# Shaping an antibody Fv against a Rhodococcus DUF3263 protein

The starting antibody covers a helix near the N-terminus of the Rhodococcus DUF3263 domain-containing protein, the loop after it, and a neighbouring patch from later in the chain. All structures and binding effects here come from computer models, not measurements.

Target sequence: MSDERSRMMALAERWYRFGGGNPEDIMVEFGITEAVFFARLRQLLACSPELMSHPISQAIDDVAAGRLSAIGSGHSQGAQPIDRRPEAKSA

Starting Fv: VH: QVQLVQSGAEVKKPGASVKVSCKASGYTFTDSAISWVRQAPGQGIEWMGWILPSNGKTNYAQKVQGRVTMTTDRSTSTAYMDLRSLRSDDTAVYYCAREYIDRGPAAPGGYTMDVWGQGTTVTVSS VL: DVVMTQSPLSLPVTLGQPASISCRSSQSLDFHLLKNVLNWFQQRPGQSPRRLIYKGSNRDSGVPDRFSGSGSGTDFTLKISRVEAEDVGFYYCMQDMLSPDTFGGGTKVEIK

The predicted pose of the binder on its target:
Amino acid sequence: MSDERSRMMALAERWYRFGGGNPEDIMVEFGITEAVFFARLRQLLACSPELMSHPISQAIDDVAAGRLSAIGSGHSQGAQPIDRRPEAKSA
Amino acid sequence: QVQLVQSGAEVKKPGASVKVSCKASGYTFTDSAISWVRQAPGQGIEWMGWILPSNGKTNYAQKVQGRVTMTTDRSTSTAYMDLRSLRSDDTAVYYCAREYIDRGPAAPGGYTMDVWGQGTTVTVSS
Amino acid sequence: DVVMTQSPLSLPVTLGQPASISCRSSQSLDFHLLKNVLNWFQQRPGQSPRRLIYKGSNRDSGVPDRFSGSGSGTDFTLKISRVEAEDVGFYYCMQDMLSPDTFGGGTKVEIK
């Protein structure tokens, strides 16, 4: 449908197997926070019944719901406390 | 050039654990996932799980869930796979592979396991 | 899990002749923007696997053009237009659309 909706689905389909994508990639592509992105993604899927019947769309929706829940609660997802070390640029 | 170099062969007894390393070079380590697979003698390839070096997230195959831990060290660009409570049917060659993840506007999918390590033979025998 | 079924399991071929390997998935590997999420790997004797084809038909860098991939949905084919001695080994298809990643059982290509 819309170009933005197609790009949102592309990111979701690319990343759902890997936890849904990182907030930096979402900001670069869409100029929005992950909270806004995943809320819109869930709305897009809810309004697309033909997509939602497929197990991949259900998995994408589950990932989006999990990301929103983690943000809303402010909890760590089993991760360590935030480390002040620079983000890795090593390869 | 992109390269994955794994640690050497291991011989273990049942009940022990093994930790295999996979050192990456030639690319930005945090830009890709690392998958682990194994191949038992004369058998096909079995996926074990992946890890994202960027944030430490993992996903493990159900068959090894509870016995495997995957970690990374970003300062050395090294991934690790630790398999515990070893059994004889864990005897296999273990491979790490880079999961290339295209971040561009191109269509998603189909970009996995583009570079493989040389393999690490783990033999579990009494 | 998506089941990947390869045929044949063993493929003896004459040097210089074509070879064809089939891979069938238990579910379509085509969903919305995810098109033909199917890879082909070559494993030469004593070596680690090497990716040949990704997304059904895209040849990896450095892979000779005698290798081609085709198919869609649930049915995929790897073709070698003229088999060479270096093509001996095992070939695996693999899907990575749905977790877990699953591989076909492999096809042994050998020279007759």

Binder residues are marked HC (heavy chain) or LC (light chain) and numbered sequentially along each chain. Unmarked residues are the target's. Each step mutates the reference, the best design so far.

## Step 1

Problem: LC F31, in CDR-L1, rests against E13, L51, H54 and I56. Does LC F31->Y leave binding better or worse?

Solution: Neither; predicted binding is about equal, and the reference stays. Tyrosine adds contact with I60 and a hydrogen bond to S57, but losses elsewhere, including a CDR-H3 bond to R14, may offset this.

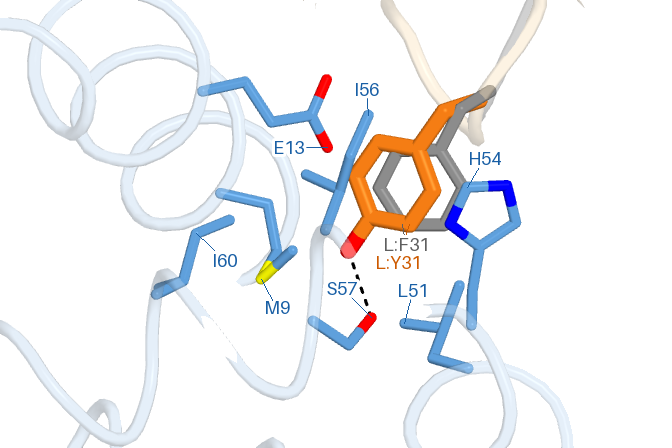
LC F31->Y near E13, H54 and S57, with the old side chain gray, the new one orange and target residues blue. Throughout, dashed lines are the polar contacts of just the one model drawn; some don't hold up in repeat predictions, and the text doesn't count them.

## Step 2

Problem: HC I101 touches R14, W15 and F18, while LC L34 touches E13 and I56. Would HC I101->Y with LC L34->Y bind more weakly or more strongly?

Solution: More weakly, the model predicts. LC Y34 reaches Y16, but the pose shifts and HC Y101 retains only F18. The rings may fit poorly, though neither can be blamed alone.

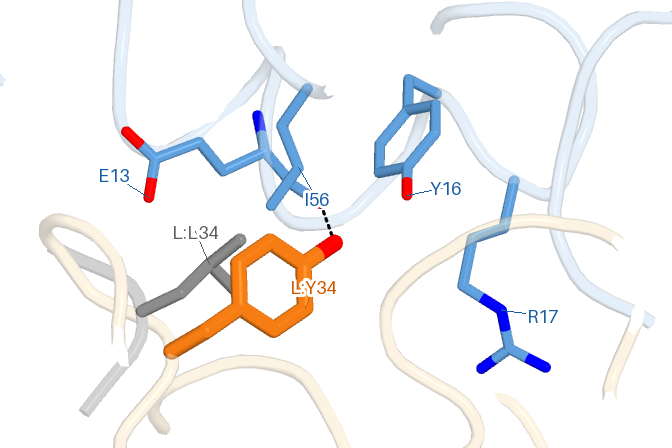
LC L34->Y beside E13, Y16 and I56.

## Step 3

Problem: HC F29 has no steady contact, LC L33 lies against M9, A10 and E13, and LC M97 meets Y16 and I56. Can HC F29->I, LC L33->W and LC M97->D be regarded as beneficial?

Solution: No, they are predicted to be detrimental. No reliable pose emerges, so contacts cannot explain why. Placing a charge beside hydrophobic I56 is one possible cost.

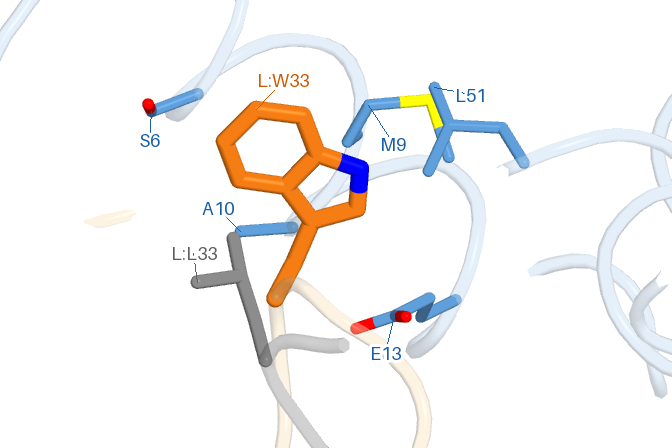
LC L33->W with M9, A10 and E13.

## Step 4

Problem: HC F29 and HC T30 make no lasting contact; LC L34 touches E13 and I56. With HC F29->S, HC T30->V and LC L34->R, should we expect improvement?

Solution: No, expect a decline. In a shifted pose, LC R34 hydrogen-bonds to E13 but leaves I56 and sits near R17, where like charges may repel.

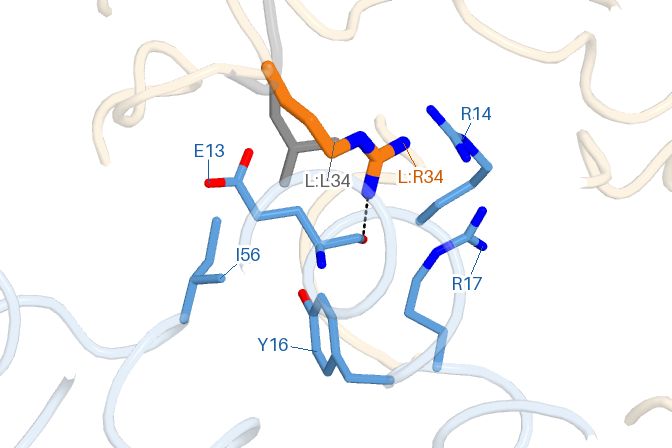
LC L34->R among E13, R17 and I56.

## Step 5

Problem: HC T30, in CDR-H1, has no steady partner. State how HC T30->R alters the interaction.

Solution: Predicted binding is essentially unaltered. The pose moves and HC S54 gains a hydrogen bond to N22, but the arginine only grazes E24, probably too lightly to help.

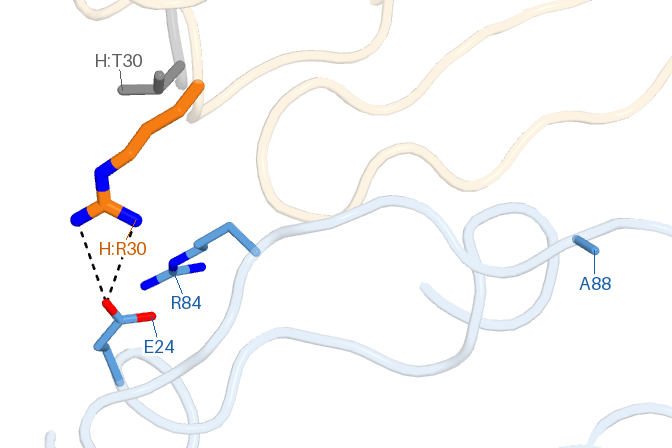
HC T30->R with E24, R84 and A88.

## Step 6

Problem: LC H32 nestles against M9, E13 and L51 and hydrogen-bonds to E13. Does LC H32->G leave binding better or worse?

Solution: Far worse in the prediction, with no dependable pose. Glycine removes both the ring's packing and its polar groups, and may loosen the loop.

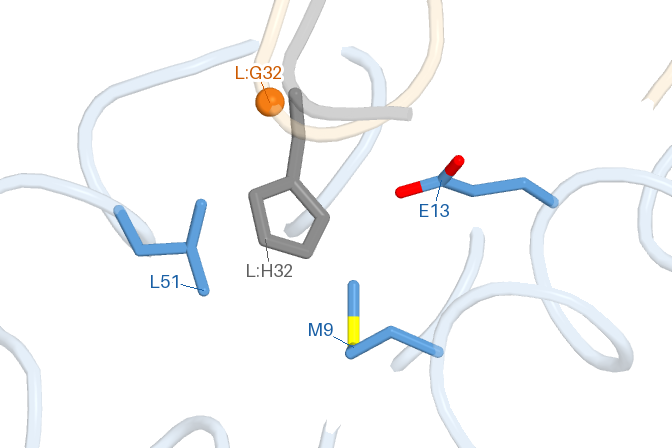
LC H32->G with M9, E13 and L51.

## Step 7

Problem: HC L52, in CDR-H2, leans on F18. Would HC L52->A bind more weakly or more strongly?

Solution: More weakly, most likely; the model cannot settle on a pose. Alanine is presumably too short to cover the hydrophobic ring of F18.

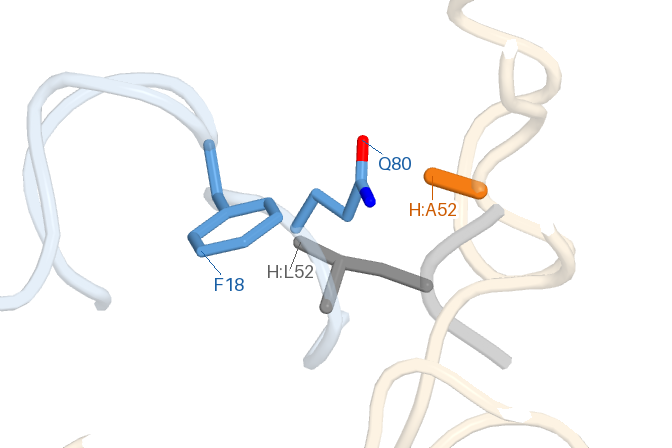
HC L52->A with F18 and Q80.

## Step 8

Problem: HC A33 touches F18, HC P108 lies on A10, E13 and R14, and LC D96 forms a salt bridge with R17. Can HC A33->S, HC P108->F and LC D96->L be considered beneficial?

Solution: No, the predicted effect is detrimental. HC S33 keeps F18, but the pose shifts, HC F108 finds no steady partner, and LC L96 retains only a backbone bond to R17. HC E99 picks up a salt bridge to R17, apparently without making up the losses.

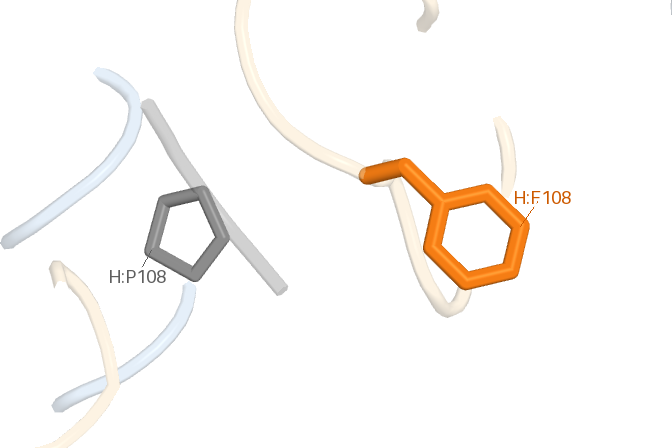
HC P108->F, with the old binder laid onto the new pose and no target residue close enough to draw.

## Step 9

Problem: HC P108, in CDR-H3, contacts A10, E13 and R14. If we introduce HC P108->N, should we expect improvement?

Solution: No, expect no meaningful change. Asparagine merely brushes R14, suggesting that proline's packing contributes little in this pose.

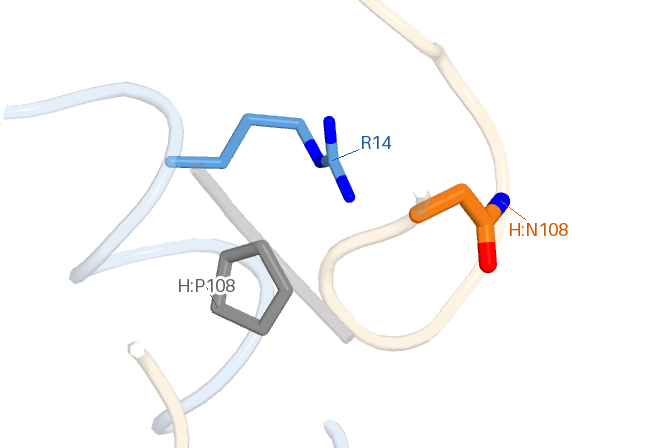
HC P108->N near R14, with the old binder laid onto the new pose.

## Step 10

Problem: HC D102 bonds to R14 through its backbone, and LC F31 touches E13, L51, H54 and I56. State how HC D102->E with LC F31->Y alters the interaction.

Solution: It is predicted to stay about the same. Glutamate keeps the bond, which needs no particular side chain. Tyrosine again bonds to S57, but loses L51 as the pose shifts.

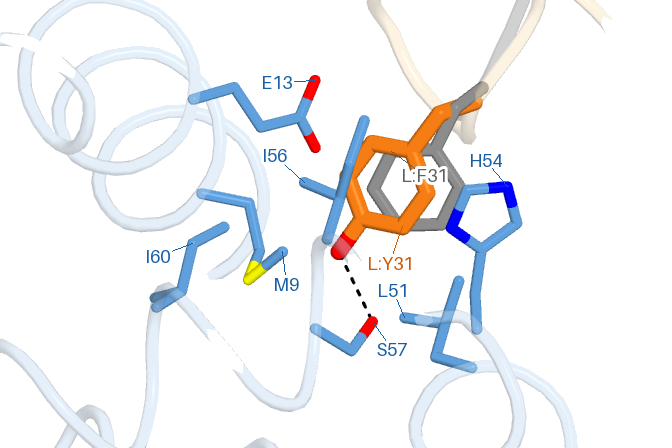
LC F31->Y with H54, I56, S57 and I60.

## Step 11

Problem: LC F31, LC L33 and LC L34 surround E13, together also covering M9, A10, L51, H54 and I56. Do LC F31->D, LC L33->T and LC L34->M leave binding better or worse?

Solution: Worse, by prediction, and the pose is uncertain. Plausibly, lost hydrophobic bulk and a negative charge near E13 both hurt.

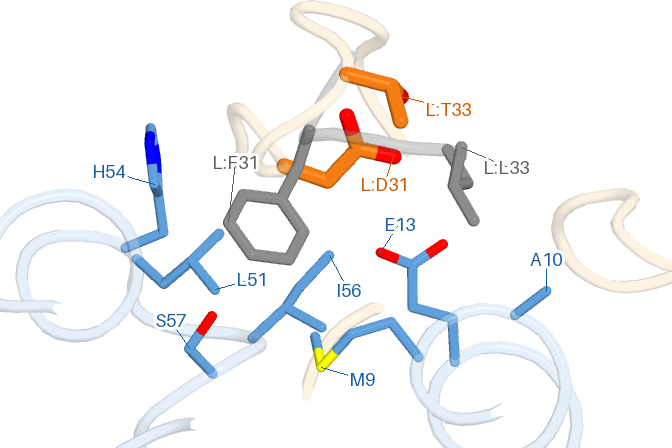
LC F31->D and LC L33->T with M9, E13, L51 and I56.

## Step 12

Problem: HC F29 has no steady contact, while LC F31 meets E13, L51, H54 and I56. Would HC F29->Y with LC F31->W bind more weakly or more strongly?

Solution: More strongly, the model predicts, and this becomes the reference. Tryptophan keeps those partners and adds S57. Its broader ring is a plausible cause, though HC Y29, still without steady contact, could act indirectly.

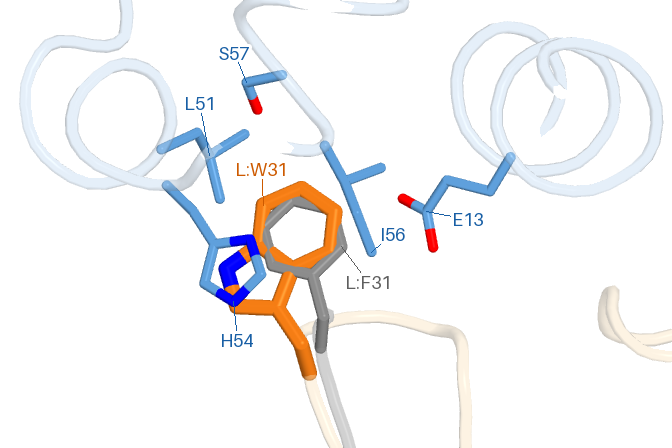
LC F31->W against L51, H54, I56 and S57.

## Step 13

Problem: HC G109 has no steady contact; LC W31 covers E13, L51, H54, I56 and S57. Can HC G109->Y with LC W31->Y be regarded as beneficial?

Solution: No, the pair is predicted to be detrimental. LC Y31 bonds to S57 and reaches I60, but HC Y109 only skims R14, and HC D102 and HC G104 lose their backbone bonds to it. Giving up tryptophan may contribute.

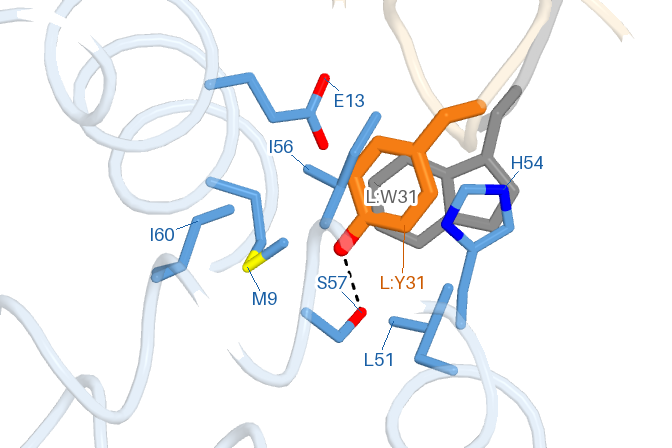
LC W31->Y with H54, I56, S57 and I60.

## Step 14

Problem: HC S54 grazes N22, LC L33 lies on M9, A10 and E13, and LC D96 pairs with R17. With HC S54->Y, LC L33->F and LC D96->N, should we expect improvement?

Solution: Yes, improvement is expected, and all three enter the reference. HC Y54 settles against N22, and LC F33 extends along the helix to S6. LC N96 gives up the salt bridge but keeps its backbone bond to R17. Added aromatic packing may explain the gain, but no mutation is isolated.

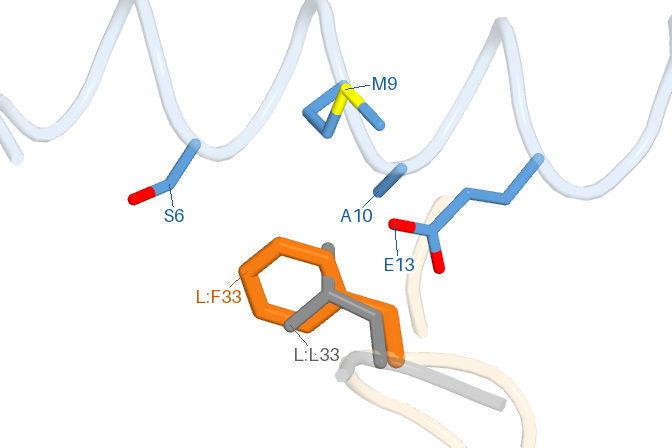
LC L33->F along S6, M9, A10 and E13.

## Step 15

Problem: HC G109 still has no steady partner. State how HC G109->Y alters the interaction.

Solution: The predicted interaction is enhanced, making this the reference. Tyrosine lies against R14, and the pose shifts: HC Y100 gains W15 and F18, and HC D102 gains W15, while HC W50 leaves R17 and HC A33 leaves F18. Aromatic rings suit arginine's flat end, but step 13 suggests the benefit depends on the surrounding residues.

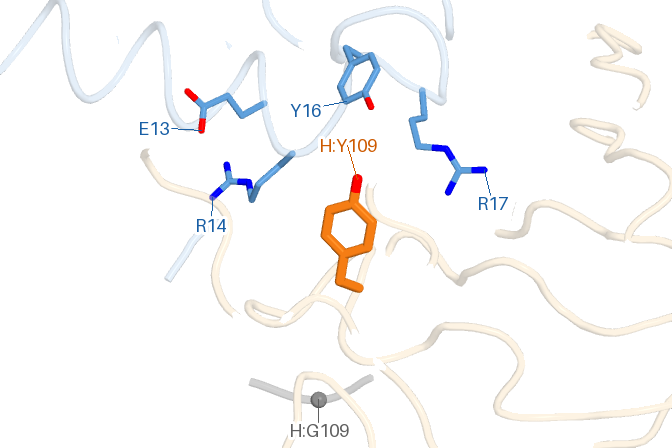
HC G109->Y near R14 and R17, with the old binder laid onto the new pose.

## Step 16

Problem: HC Y54 now touches R84, HC Y100 covers W15 and F18, and HC Y109 rests on R14. Do HC Y54->F, HC Y100->D and HC Y109->K leave binding better or worse?

Solution: Worse, in the model. The pose shifts, HC F54 meets N22, and neither charged replacement holds a contact. CDR-H3 loses packing on W15, probably reflecting the missing rings.

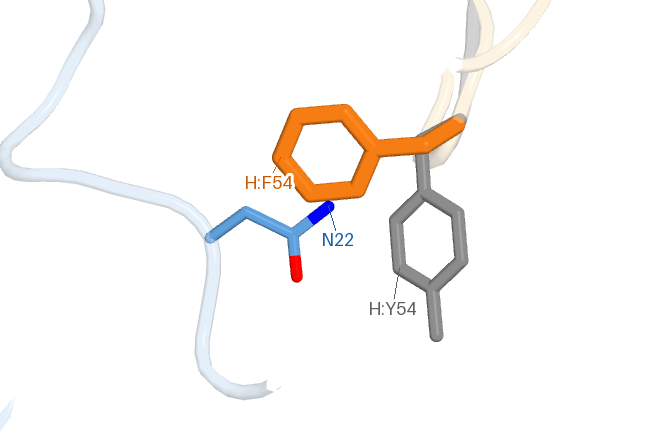
HC Y54->F beside N22, with the old binder laid onto the new pose.

## Step 17

Problem: HC Y54 contacts R84, HC Y100 contacts W15 and F18, and LC L34 contacts E13. Would HC Y54->G, HC Y100->G and LC L34->I bind more weakly or more strongly?

Solution: Far more weakly, by prediction. Neither glycine holds a contact. LC I34 adds I56 and HC I101 moves onto W15 and F18, but this apparently cannot replace the tyrosines.

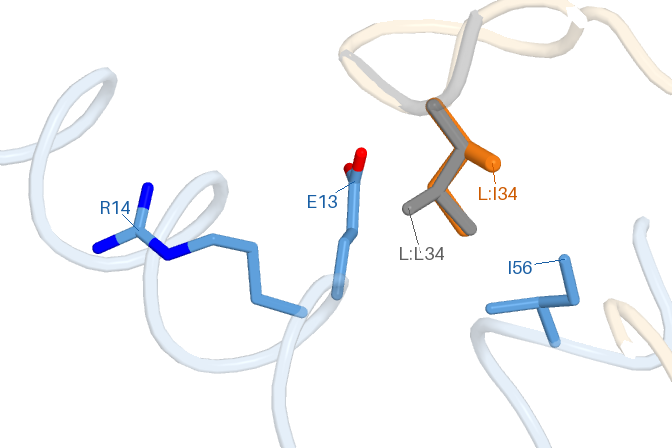
LC L34->I with E13, R14 and I56.

## What the target wants

The best design comes from step 15. It carries HC F29->Y, HC S54->Y, HC G109->Y, LC F31->W, LC L33->F and LC D96->N, and is predicted to bind far better than the start, with a confidently modelled interface.

Final Fv: VH: QVQLVQSGAEVKKPGASVKVSCKASGYTYTDSAISWVRQAPGQGIEWMGWILPYNGKTNYAQKVQGRVTMTTDRSTSTAYMDLRSLRSDDTAVYYCAREYIDRGPAAPYGYTMDVWGQGTTVTVSS VL: DVVMTQSPLSLPVTLGQPASISCRSSQSLDWHFLKNVLNWFQQRPGQSPRRLIYKGSNRDSGVPDRFSGSGSGTDFTLKISRVEAEDVGFYYCMQNMLSPDTFGGGTKVEIK

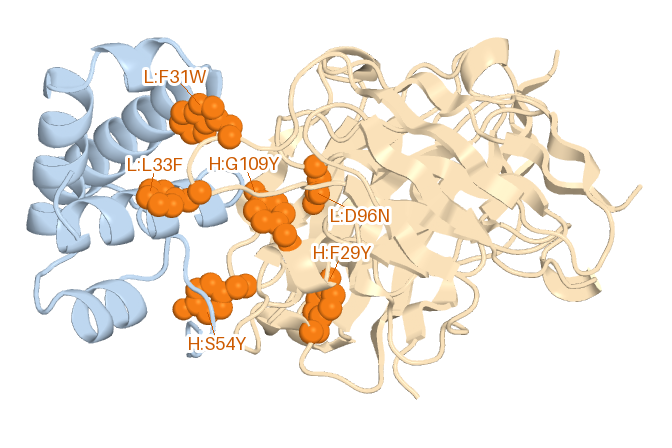
The whole final complex, with the target pale blue, the binder pale orange and side chains changed from the start as orange spheres.

The predictions favor broad rings in CDR-L1: LC W31 over L51, H54 and I56, LC F33 along the helix, and LC H32 hydrogen-bonding to E13. On the other chain they favor HC Y109 against R14 and HC Y100 over W15 and F18, with HC Y54 at R84. Some of these preferences rest on grouped mutations.

R17 pairs with acidic HC E99 and LC D101, while neutral LC N96 suffices for the backbone bond. Hydrophobic LC M97 and LC L98 cover I56.

The predictions discourage shrinking LC H32 or HC L52. Less certainly, they disfavor small or charged replacements for the interface aromatics, and a positive charge beside R17. An extra hydrogen bond to S57 brings no predicted gain by itself.